The target is a Nudix hydrolase domain-containing protein from an unclassified Candidatus Gracilibacteria bacterium, or possibly one domain of it.

Target sequence: MHTKLPVAVVSIVIRNNKILLLKRKNTPWMNGYWGVPGGRLDEGESMTIGAIRELQEEVGLKINEKNINFKSIIQHKDDRGERLYFVIEVVDFLGKPINLELEKCEEIKWFALSNLPENITSQVEICLKVIQNKINYMEFGY

The binder is a nanobody (VHH), numbered sequentially along its chain.

Starting design: QVQLVETGGGLVQPGGSLRLSCTASGFTVVFDYATWYRQAPGKQRELVAVIHKHGGRTNYTDSVRGRFTISRDNTKNMVYLQMNSLKPEDTAVYYCNVNNSESWGQGTQVTVSS

A model of the two together, with the target as the first chain:
């Protein structure tokens, strides 16, 4: 049997040395923790198209594909299953972020990269680590 | 550039219903998402309902979920808010918005009182 796993994209949105974080709500995984925009790719969707879609749907931002900076791929296994996700960085966009997922997100907020909240998700921690250390691929939980 | 006009507000008793309408003009492209906000006296404007372009997916704040329904008519560039089981705490001026526009309408007053 060959492996099959979902593919997702997560977006690290940076402006003025601050990162955009979304506080998780009504979720069995890390409820009340600060995460980043992202989600599974739809059928037939590239990473680029998925990132643009997710950012518009979740926080109402419009980004140009040329402003998507690939940073890493993470193959992740934990008690929720296996997945592969692209980590991208976005530093240029149109629009002001707004919480468009009222049932799954309690609040969105900009945090200084030098003063992050203590309750960030393990995914945010991993994403920041791979970006900071320029790790283009990482396996977690294997 | 976007002009928003809210209508349908009024005075209603607790438990009653109202249907708000929002006309969006000043563009030729179907909007990506639409929102309803409300602002009670002395309070900040709060987002209460969202309708997305894809699949017409909707979401609501806890205080209105199950009582309010947002909908859209893309052919008329209209957004609606059906408000059922109204409570005194729903008393506010209601505003719509599309694509988080910087433009705002005058809003429509909803008053729920016995």
């Amino acid at each position: 049997m060959h492996t099959k796993l979902p593919v997702a994209v997560v977006s690290i949105v940076i402006r003025n040395n601050k990162i955009l974080l979304l506080k998780r709500k009504n979720t069995p995984w890390m409820n009340g923790y600060w995460g980043v925009p992202g989600g599974r790719l739809d059928e037939g969707e590239s990473m680029t198209i998925g990132a643009i879609r997710e950012l518009q749907e979740e926080v109402g931002l419009k980004i140009n594909e040329k402003n998507i900076n690939f940073k890493s791929i993470i193959q992740h296994k934990d008690d929720r299953g296996e997945r592969l996700y692209f980590v991208i960085e976005v530093v240029d966009f149109l629009g002001k972020p707004i919480n468009l997922e009222l049932e799954k997100c309690e609040e969105i907020k900009w945090f200084a990269l030098s003063n992050l909240p203590e309750n960030i998700t393990s995914q945010v921690e991993i994403c920041l680590k791979v970006i900071q250390n320029k790790i283009n691929y990482m396996e977690f939980g294997y | 550039q976007v002009q928003l006009v809210e209508t349908g507000g009024g005075l209603v008793q607790p438990g009653g219903s109202l249907r708000l309408s929002c006309t969006a003009s000043g563009f030729t492209v179907v909007f990506d998402y639409a929102t309803w906000y409300r602002q009670a006296p002395g309070k900040q404007r709060e987002l209460v309902a969202v309708i997305h372009k894809h699949g017409g997916r909707t979401n609501y704040t806890d205080s209105v979920r199950g009582r309010f329904t947002i909908s859209r008519d893309n052919t008329k560039n209209m957004v609606y808010l059906q408000m059922n089981s109204l409570k005194p705490e729903d008393t506010a001026v209601y505003y719509c918005n599309v694509n988080n526009s910087e433009s705002w309408g005058q809003g429509t007053q909803v008053t729920v009182s016995s």

The site combines a helix bearing Gln56 and Glu57 with a loop running from Lys96 to Glu103, where hydrophobic Ile98, Leu100 and Leu102 lie among acidic residues. All three CDRs and part of the binder's framework meet this surface. Structures and outcomes alike come from computational prediction, with nothing measured in a laboratory. Each mutant is compared with its parent, the best design so far.

## Mutant 1: positions 35, 52 and 59

Thr35 to Arg in CDR1 accompanies His52 to Asn and Asn59 to Tyr in CDR2. Thr35 grazes target Leu100, His52 lies against Glu57 and Leu100, and His52 and Asn59 both hydrogen-bond to the target loop's backbone. In this variant, the binder's predicted hold is far weaker. No reliable pose emerges. Disrupted backbone bonds or crowding could be responsible, but the mutations cannot be separated.

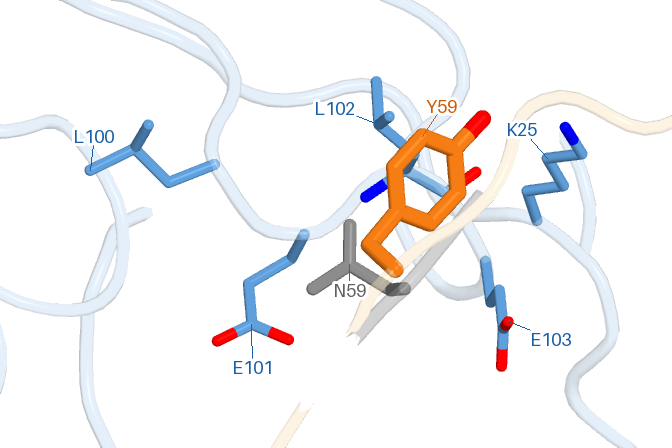
Asn59 to Tyr, laid onto the parent's pose near Leu100 to Glu103, with the old side chain gray, the new one orange and target residues blue. Each close-up shows one of several predicted models, with close polar atoms joined by dashes; some don't hold up in repeat predictions, and the text doesn't count them.

## Mutant 2: position 50

Val50 to Trp changes a CDR2 residue resting on target Leu100 and Leu102. The mutation greatly weakens predicted affinity, leaving the binder without a convincing placement. Although the patch is hydrophobic, it probably lacks room for an indole ring.

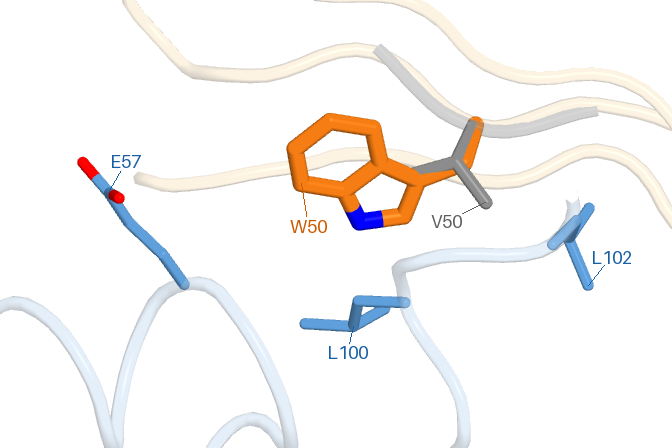
Val50 to Trp, overlaid on the parent's pose beside target Glu57, Leu100 and Leu102.

## Mutant 3: positions 32, 35, 57 and 58

The mutations are Asp32 to Leu, Thr35 to Ser, Arg57 to Pro and Thr58 to Ala. Asp32 in CDR1 pairs with target Lys62, and Arg57 in CDR2 with Glu101; the threonines make little or no contact. With these changes, the binder is expected to bind far worse. Its position becomes uncertain, perhaps because two salt bridges disappear together or proline distorts CDR2.

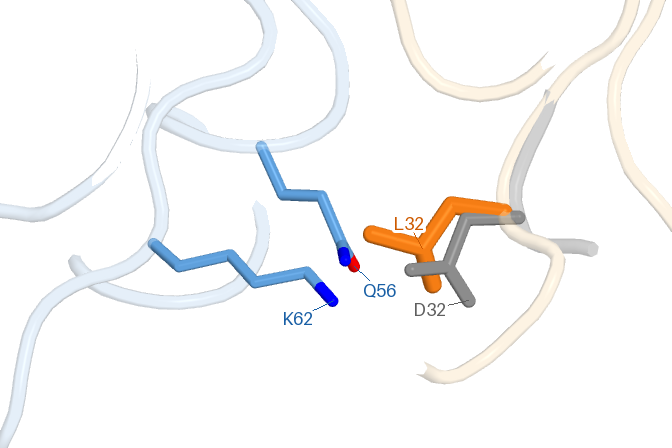
Asp32 to Leu, superimposed on the parent's pose near target Gln56 and Lys62.

## Mutant 4: position 32

Asp32 to Ser alters the residue that touches target Gln56 and pairs with Lys62. The modelled hold on the target is weaker. Serine stays against Gln56 and hydrogen-bonds to it, but in this parent that apparently does not repay the lost salt bridge.

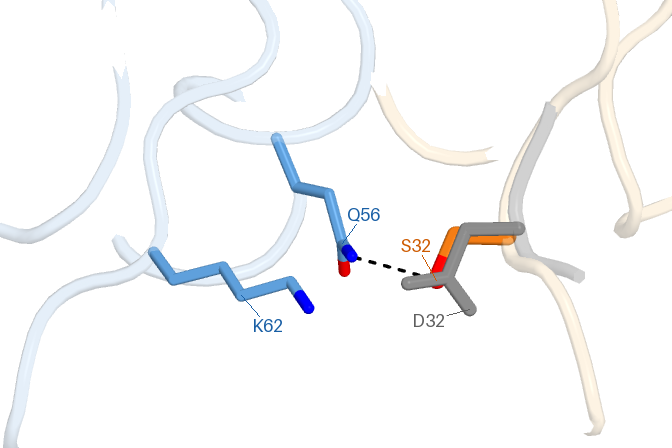
Asp32 to Ser, with target Gln56 and Lys62.

## Mutant 5: position 100

Asn100 to Tyr replaces a CDR3 amide that hydrogen-bonds to the backbone of target Lys96 and leans on Ile98. Predicted affinity drops sharply, and no dependable complex forms in the model. A bulky ring probably cannot reproduce the amide's close approach to the backbone.

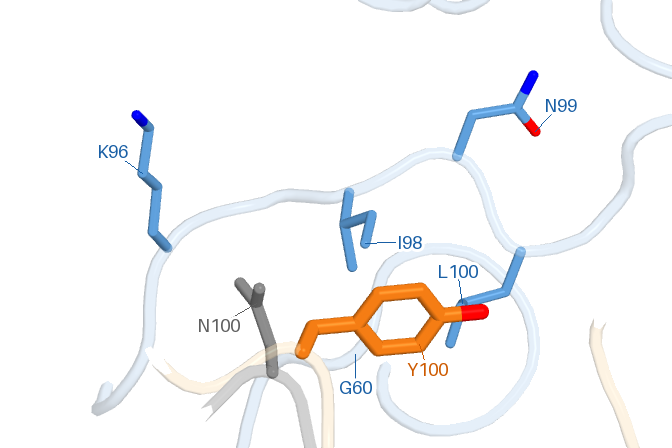
Asn100 to Tyr, laid onto the parent's pose near target Gly60, Lys96 and Ile98.

## Mutant 6: position 101

Ser101 to Pro changes a CDR3 residue with no persistent target contact. Given this mutation, the binder is expected to bind far worse. The pose is unresolved, and lost contacts offer no explanation. Proline restricts the backbone and may, in this parent, displace the neighbouring Asn100.

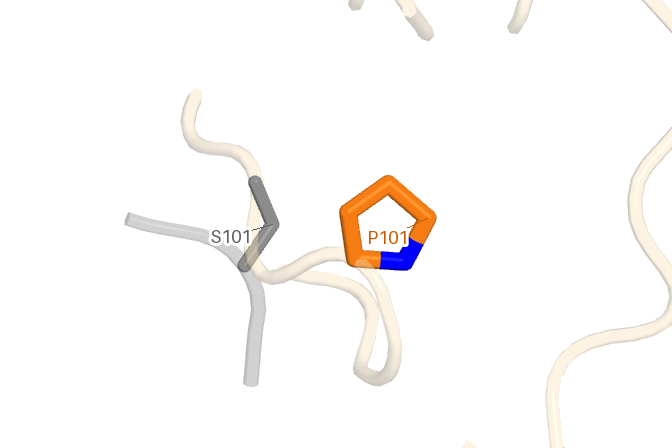
Ser101 to Pro, overlaid on the parent's pose, with no target residue near enough to draw.

## Mutant 7: positions 57, 99 and 100

Arg57 to Lys comes with Asn99 to Asp and Asn100 to Gln. Arg57 pairs with target Glu101, Asn99 has no regular partner, and Asn100 bonds to the Lys96 backbone. The predicted hold is stronger, and this mutant becomes the parent.

Gln100 keeps the Lys96 bond and Ile98 contact while also reaching the backbone of target Gly60. Lys57 pairs with Glu57, despite the like charge of nearby Arg53, and Asp99 brushes Lys62. Binder His52 and Asn59 trade their bonds to the Leu100 backbone for bonds to those of Glu57 and Glu103, respectively. The longer amide's reach is a plausible benefit, though no mutation is tested alone.

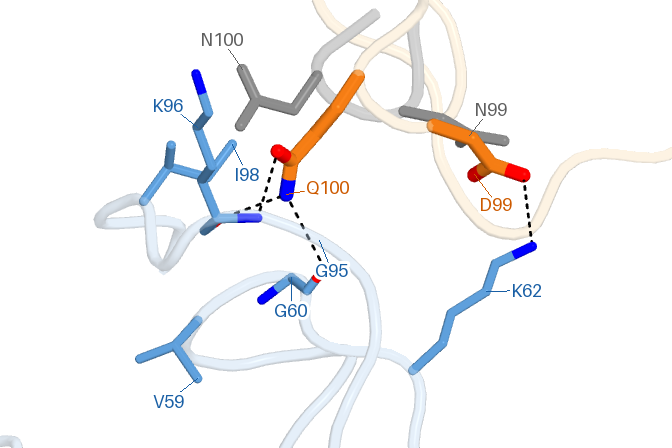
Asn100 to Gln and Asn99 to Asp, with target Gly60, Lys62, Lys96 and Ile98.

## Mutant 8: positions 32, 35, 54 and 59

This mutant combines Asp32 to Glu, Thr35 to Pro, His54 to Phe and Asn59 to Arg. Asp32 meets target Gln56 and Lys62, Thr35 skims Leu100, His54 in CDR2 rests on Arg53, and Asn59 bonds to the backbone of Leu102 and Glu103. The set greatly lowers computed affinity and yields no trustworthy pose. Arginine may fit poorly where a short amide meets the backbone, or proline may disturb the fold.

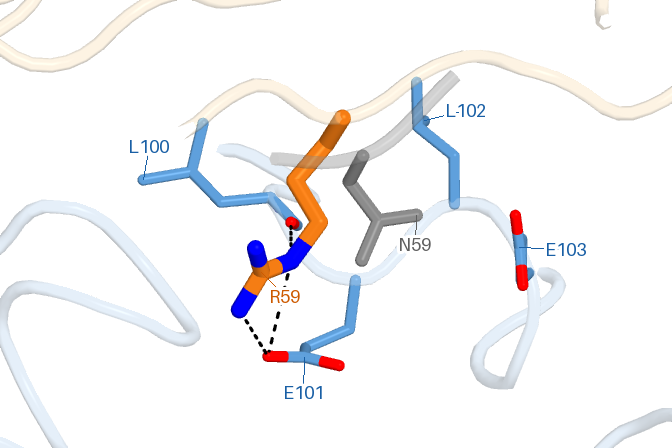
Asn59 to Arg, beside target Leu100 to Glu103.

## Mutant 9: positions 59, 99 and 100

Asn59 to Lys joins Asp99 to Thr and Gln100 to Ile. Both original amides hydrogen-bond to target backbone, while Asp99 only brushes Lys62. If these changes are made, the binder is predicted to bind far worse. No settled pose results, plausibly because both backbone anchors are replaced at once, one by a side chain unable to hydrogen-bond.

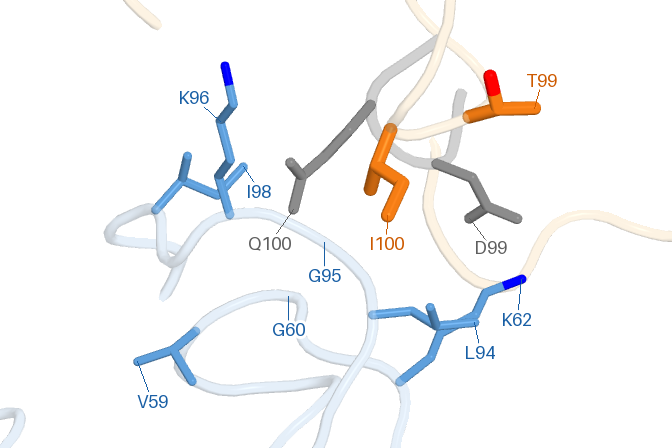
Gln100 to Ile and Asp99 to Thr, superimposed on the parent's pose near target Gly60, Lys62 and Lys96.

## Mutant 10: positions 33, 54 and 99

The mutations are Tyr33 to Arg, His54 to Trp and Asp99 to Gln. Tyr33 in CDR1 covers target Gln56, Gly60, Ile98 and Leu100; His54 touches Arg53, and Asp99 is peripheral. The expected hold is far weaker, with no credible placement. Putting a charge into Tyr33's largely nonpolar seat is one likely cost, and tryptophan's bulk may be another.

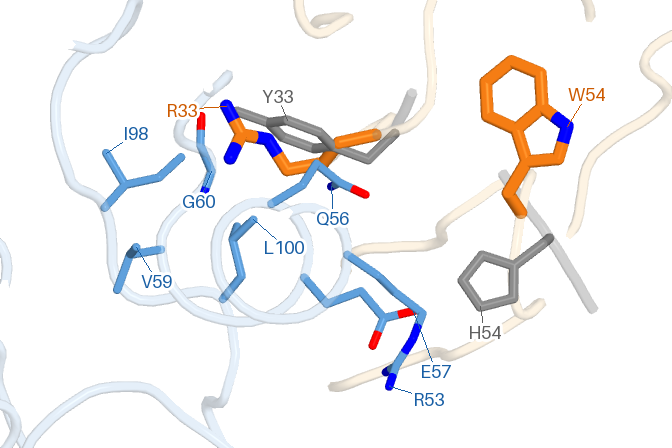
His54 to Trp and Tyr33 to Arg, laid onto the parent's pose near target Arg53, Gln56, Ile98 and Leu100.

## Mutant 11: positions 35, 50 and 99

Thr35 to Ile, Val50 to Pro and Asp99 to His affect light contacts, the first two with target Leu100 and the third with Lys62. Together they sharply reduce predicted affinity, leaving the pose undetermined. Such marginal contacts hardly explain this; proline may instead deform the strand leading into CDR2.

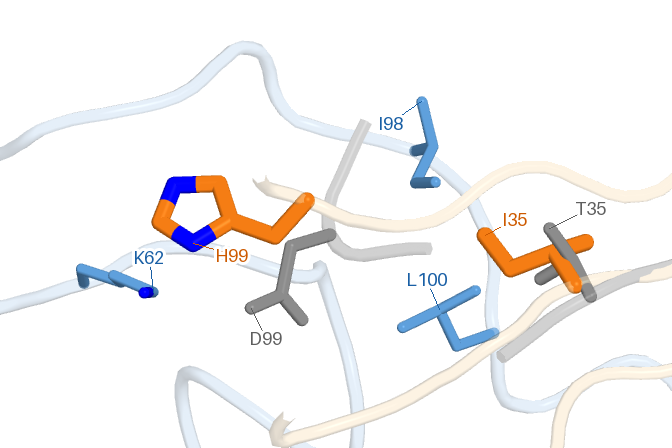
Asp99 to His and Thr35 to Ile, overlaid on the parent's pose near target Lys62, Ile98 and Leu100.

## Mutant 12: position 55

Gly55 to Lys adds a side chain at a CDR2 position with no lasting target contact. With it, the binder is expected to bind better, and Lys55 is carried forward in the new parent. The lysine forms a salt bridge with target Asp42. Its long, flexible chain seems to extend the interface without displacing another contact.

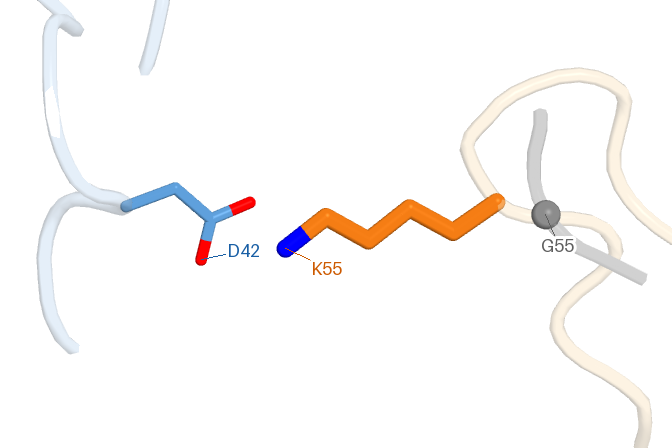
Gly55 to Lys, with target Asp42.

## Mutant 13: positions 33, 99 and 100

Tyr33 to Phe accompanies Asp99 to Asn and Gln100 to Ala. Here Tyr33 lies on target Gln56, Gly60 and Leu100, Asp99 has no consistent partner, and Gln100 bonds to the backbone of Gly60 and Lys96. The modelled hold is weaker. Phe33 contacts Gly60, Ile98 and Leu100, but Ala100 merely grazes Ile98. Losing both backbone bonds probably outweighs a regained salt bridge between binder Asp32 and target Lys62.

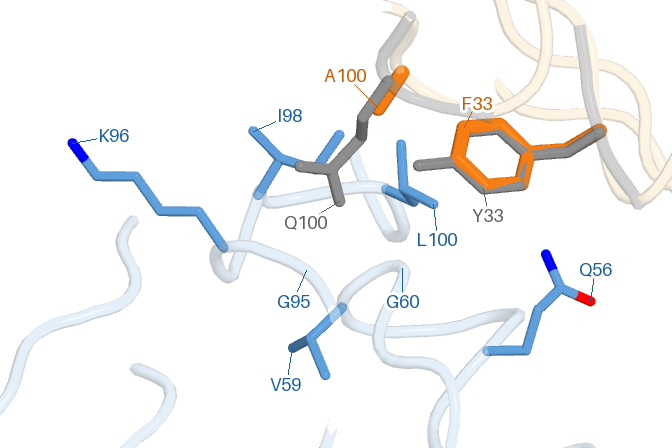
Tyr33 to Phe and Gln100 to Ala, with target Gln56, Gly60, Lys96, Ile98 and Leu100.

## Mutant 14: position 33

Tyr33 to Phe, now alone, removes the hydroxyl from the ring lying on target Gln56, Gly60 and Leu100. It leaves predicted affinity about as it is, and the parent retains tyrosine. Phenylalanine keeps those contacts and adds Ile98, so the hydroxyl appears dispensable. This points to positions 99 and 100 for the previous mutant's loss.

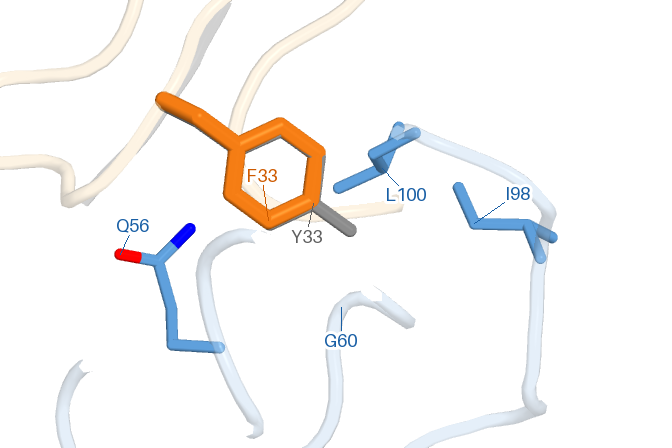
Tyr33 to Phe, with target Gln56, Gly60, Ile98 and Leu100.

## Mutant 15: positions 34, 52, 54 and 101

Ala34 to Gly in CDR1 joins His52 to Phe, His54 to Tyr and Ser101 to Pro. His52 hydrogen-bonds to target Gln56 and the Glu57 backbone while touching Leu100. His54 bonds to Asp42 and rests on Arg53, and the other two residues lack regular contacts. So changed, the binder is predicted to bind better, and all four mutations are kept.

Phe52 gives up the hydrogen bonds but stays against Glu57 and Leu100, while binder Asp32 gains a bond to Gln56. Tyr54 preserves both of histidine's contacts. Asn59 shifts its backbone bond from target Leu102 to Leu100, and Pro101 settles on Ile98, although Gly34 remains out of contact. Improved nonpolar packing may contribute, but credit cannot be divided. The contrast with mutant 6 suggests that proline's effect depends on its surroundings, perhaps Gln100 or Gly34.

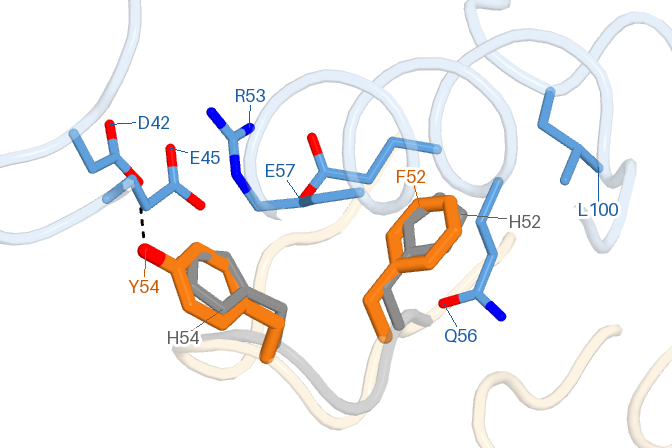
His54 to Tyr and His52 to Phe, with target Asp42, Arg53, Gln56, Glu57 and Leu100.

## The resulting interface

Mutant 15 is the best design overall, with a confidently modelled interface and predicted binding far better than the start. It carries Gly34, Phe52, Tyr54, Lys55, Lys57, Asp99, Gln100 and Pro101.

Final design: QVQLVETGGGLVQPGGSLRLSCTASGFTVVFDYGTWYRQAPGKQRELVAVIFKYKGKTNYTDSVRGRFTISRDNTKNMVYLQMNSLKPEDTAVYYCNVDQPESWGQGTQVTVSS

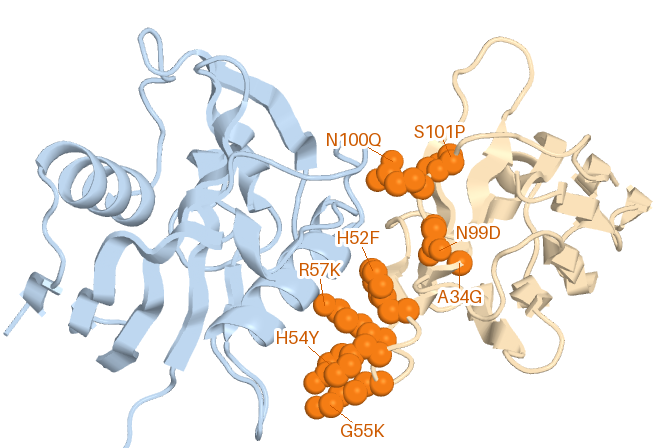
The final complex, with the target pale blue, the binder pale orange and side chains that differ from the start as orange spheres.

The predictions favor nonpolar cover for target Ile98, Leu100 and Leu102, supplied by an aromatic ring at binder position 33, Leu47, Phe52 and, in this setting, Pro101. They favor amides at binder positions 59 and 100 for bonding to exposed target backbone.

Around this core, they favor complementary charges and polar groups. Binder Lys55 and Tyr54 meet target Asp42, Lys57 meets Glu57 and Glu101, framework Asp62 meets Lys25, and Asp32 meets Gln56.

Taken singly, tryptophan at binder position 50, tyrosine at 100, serine at 32 and proline at 101 in the starting background are all disfavored. Replacing Asn59 or putting a charge at 33 also looks risky, though that evidence comes only from combined mutations.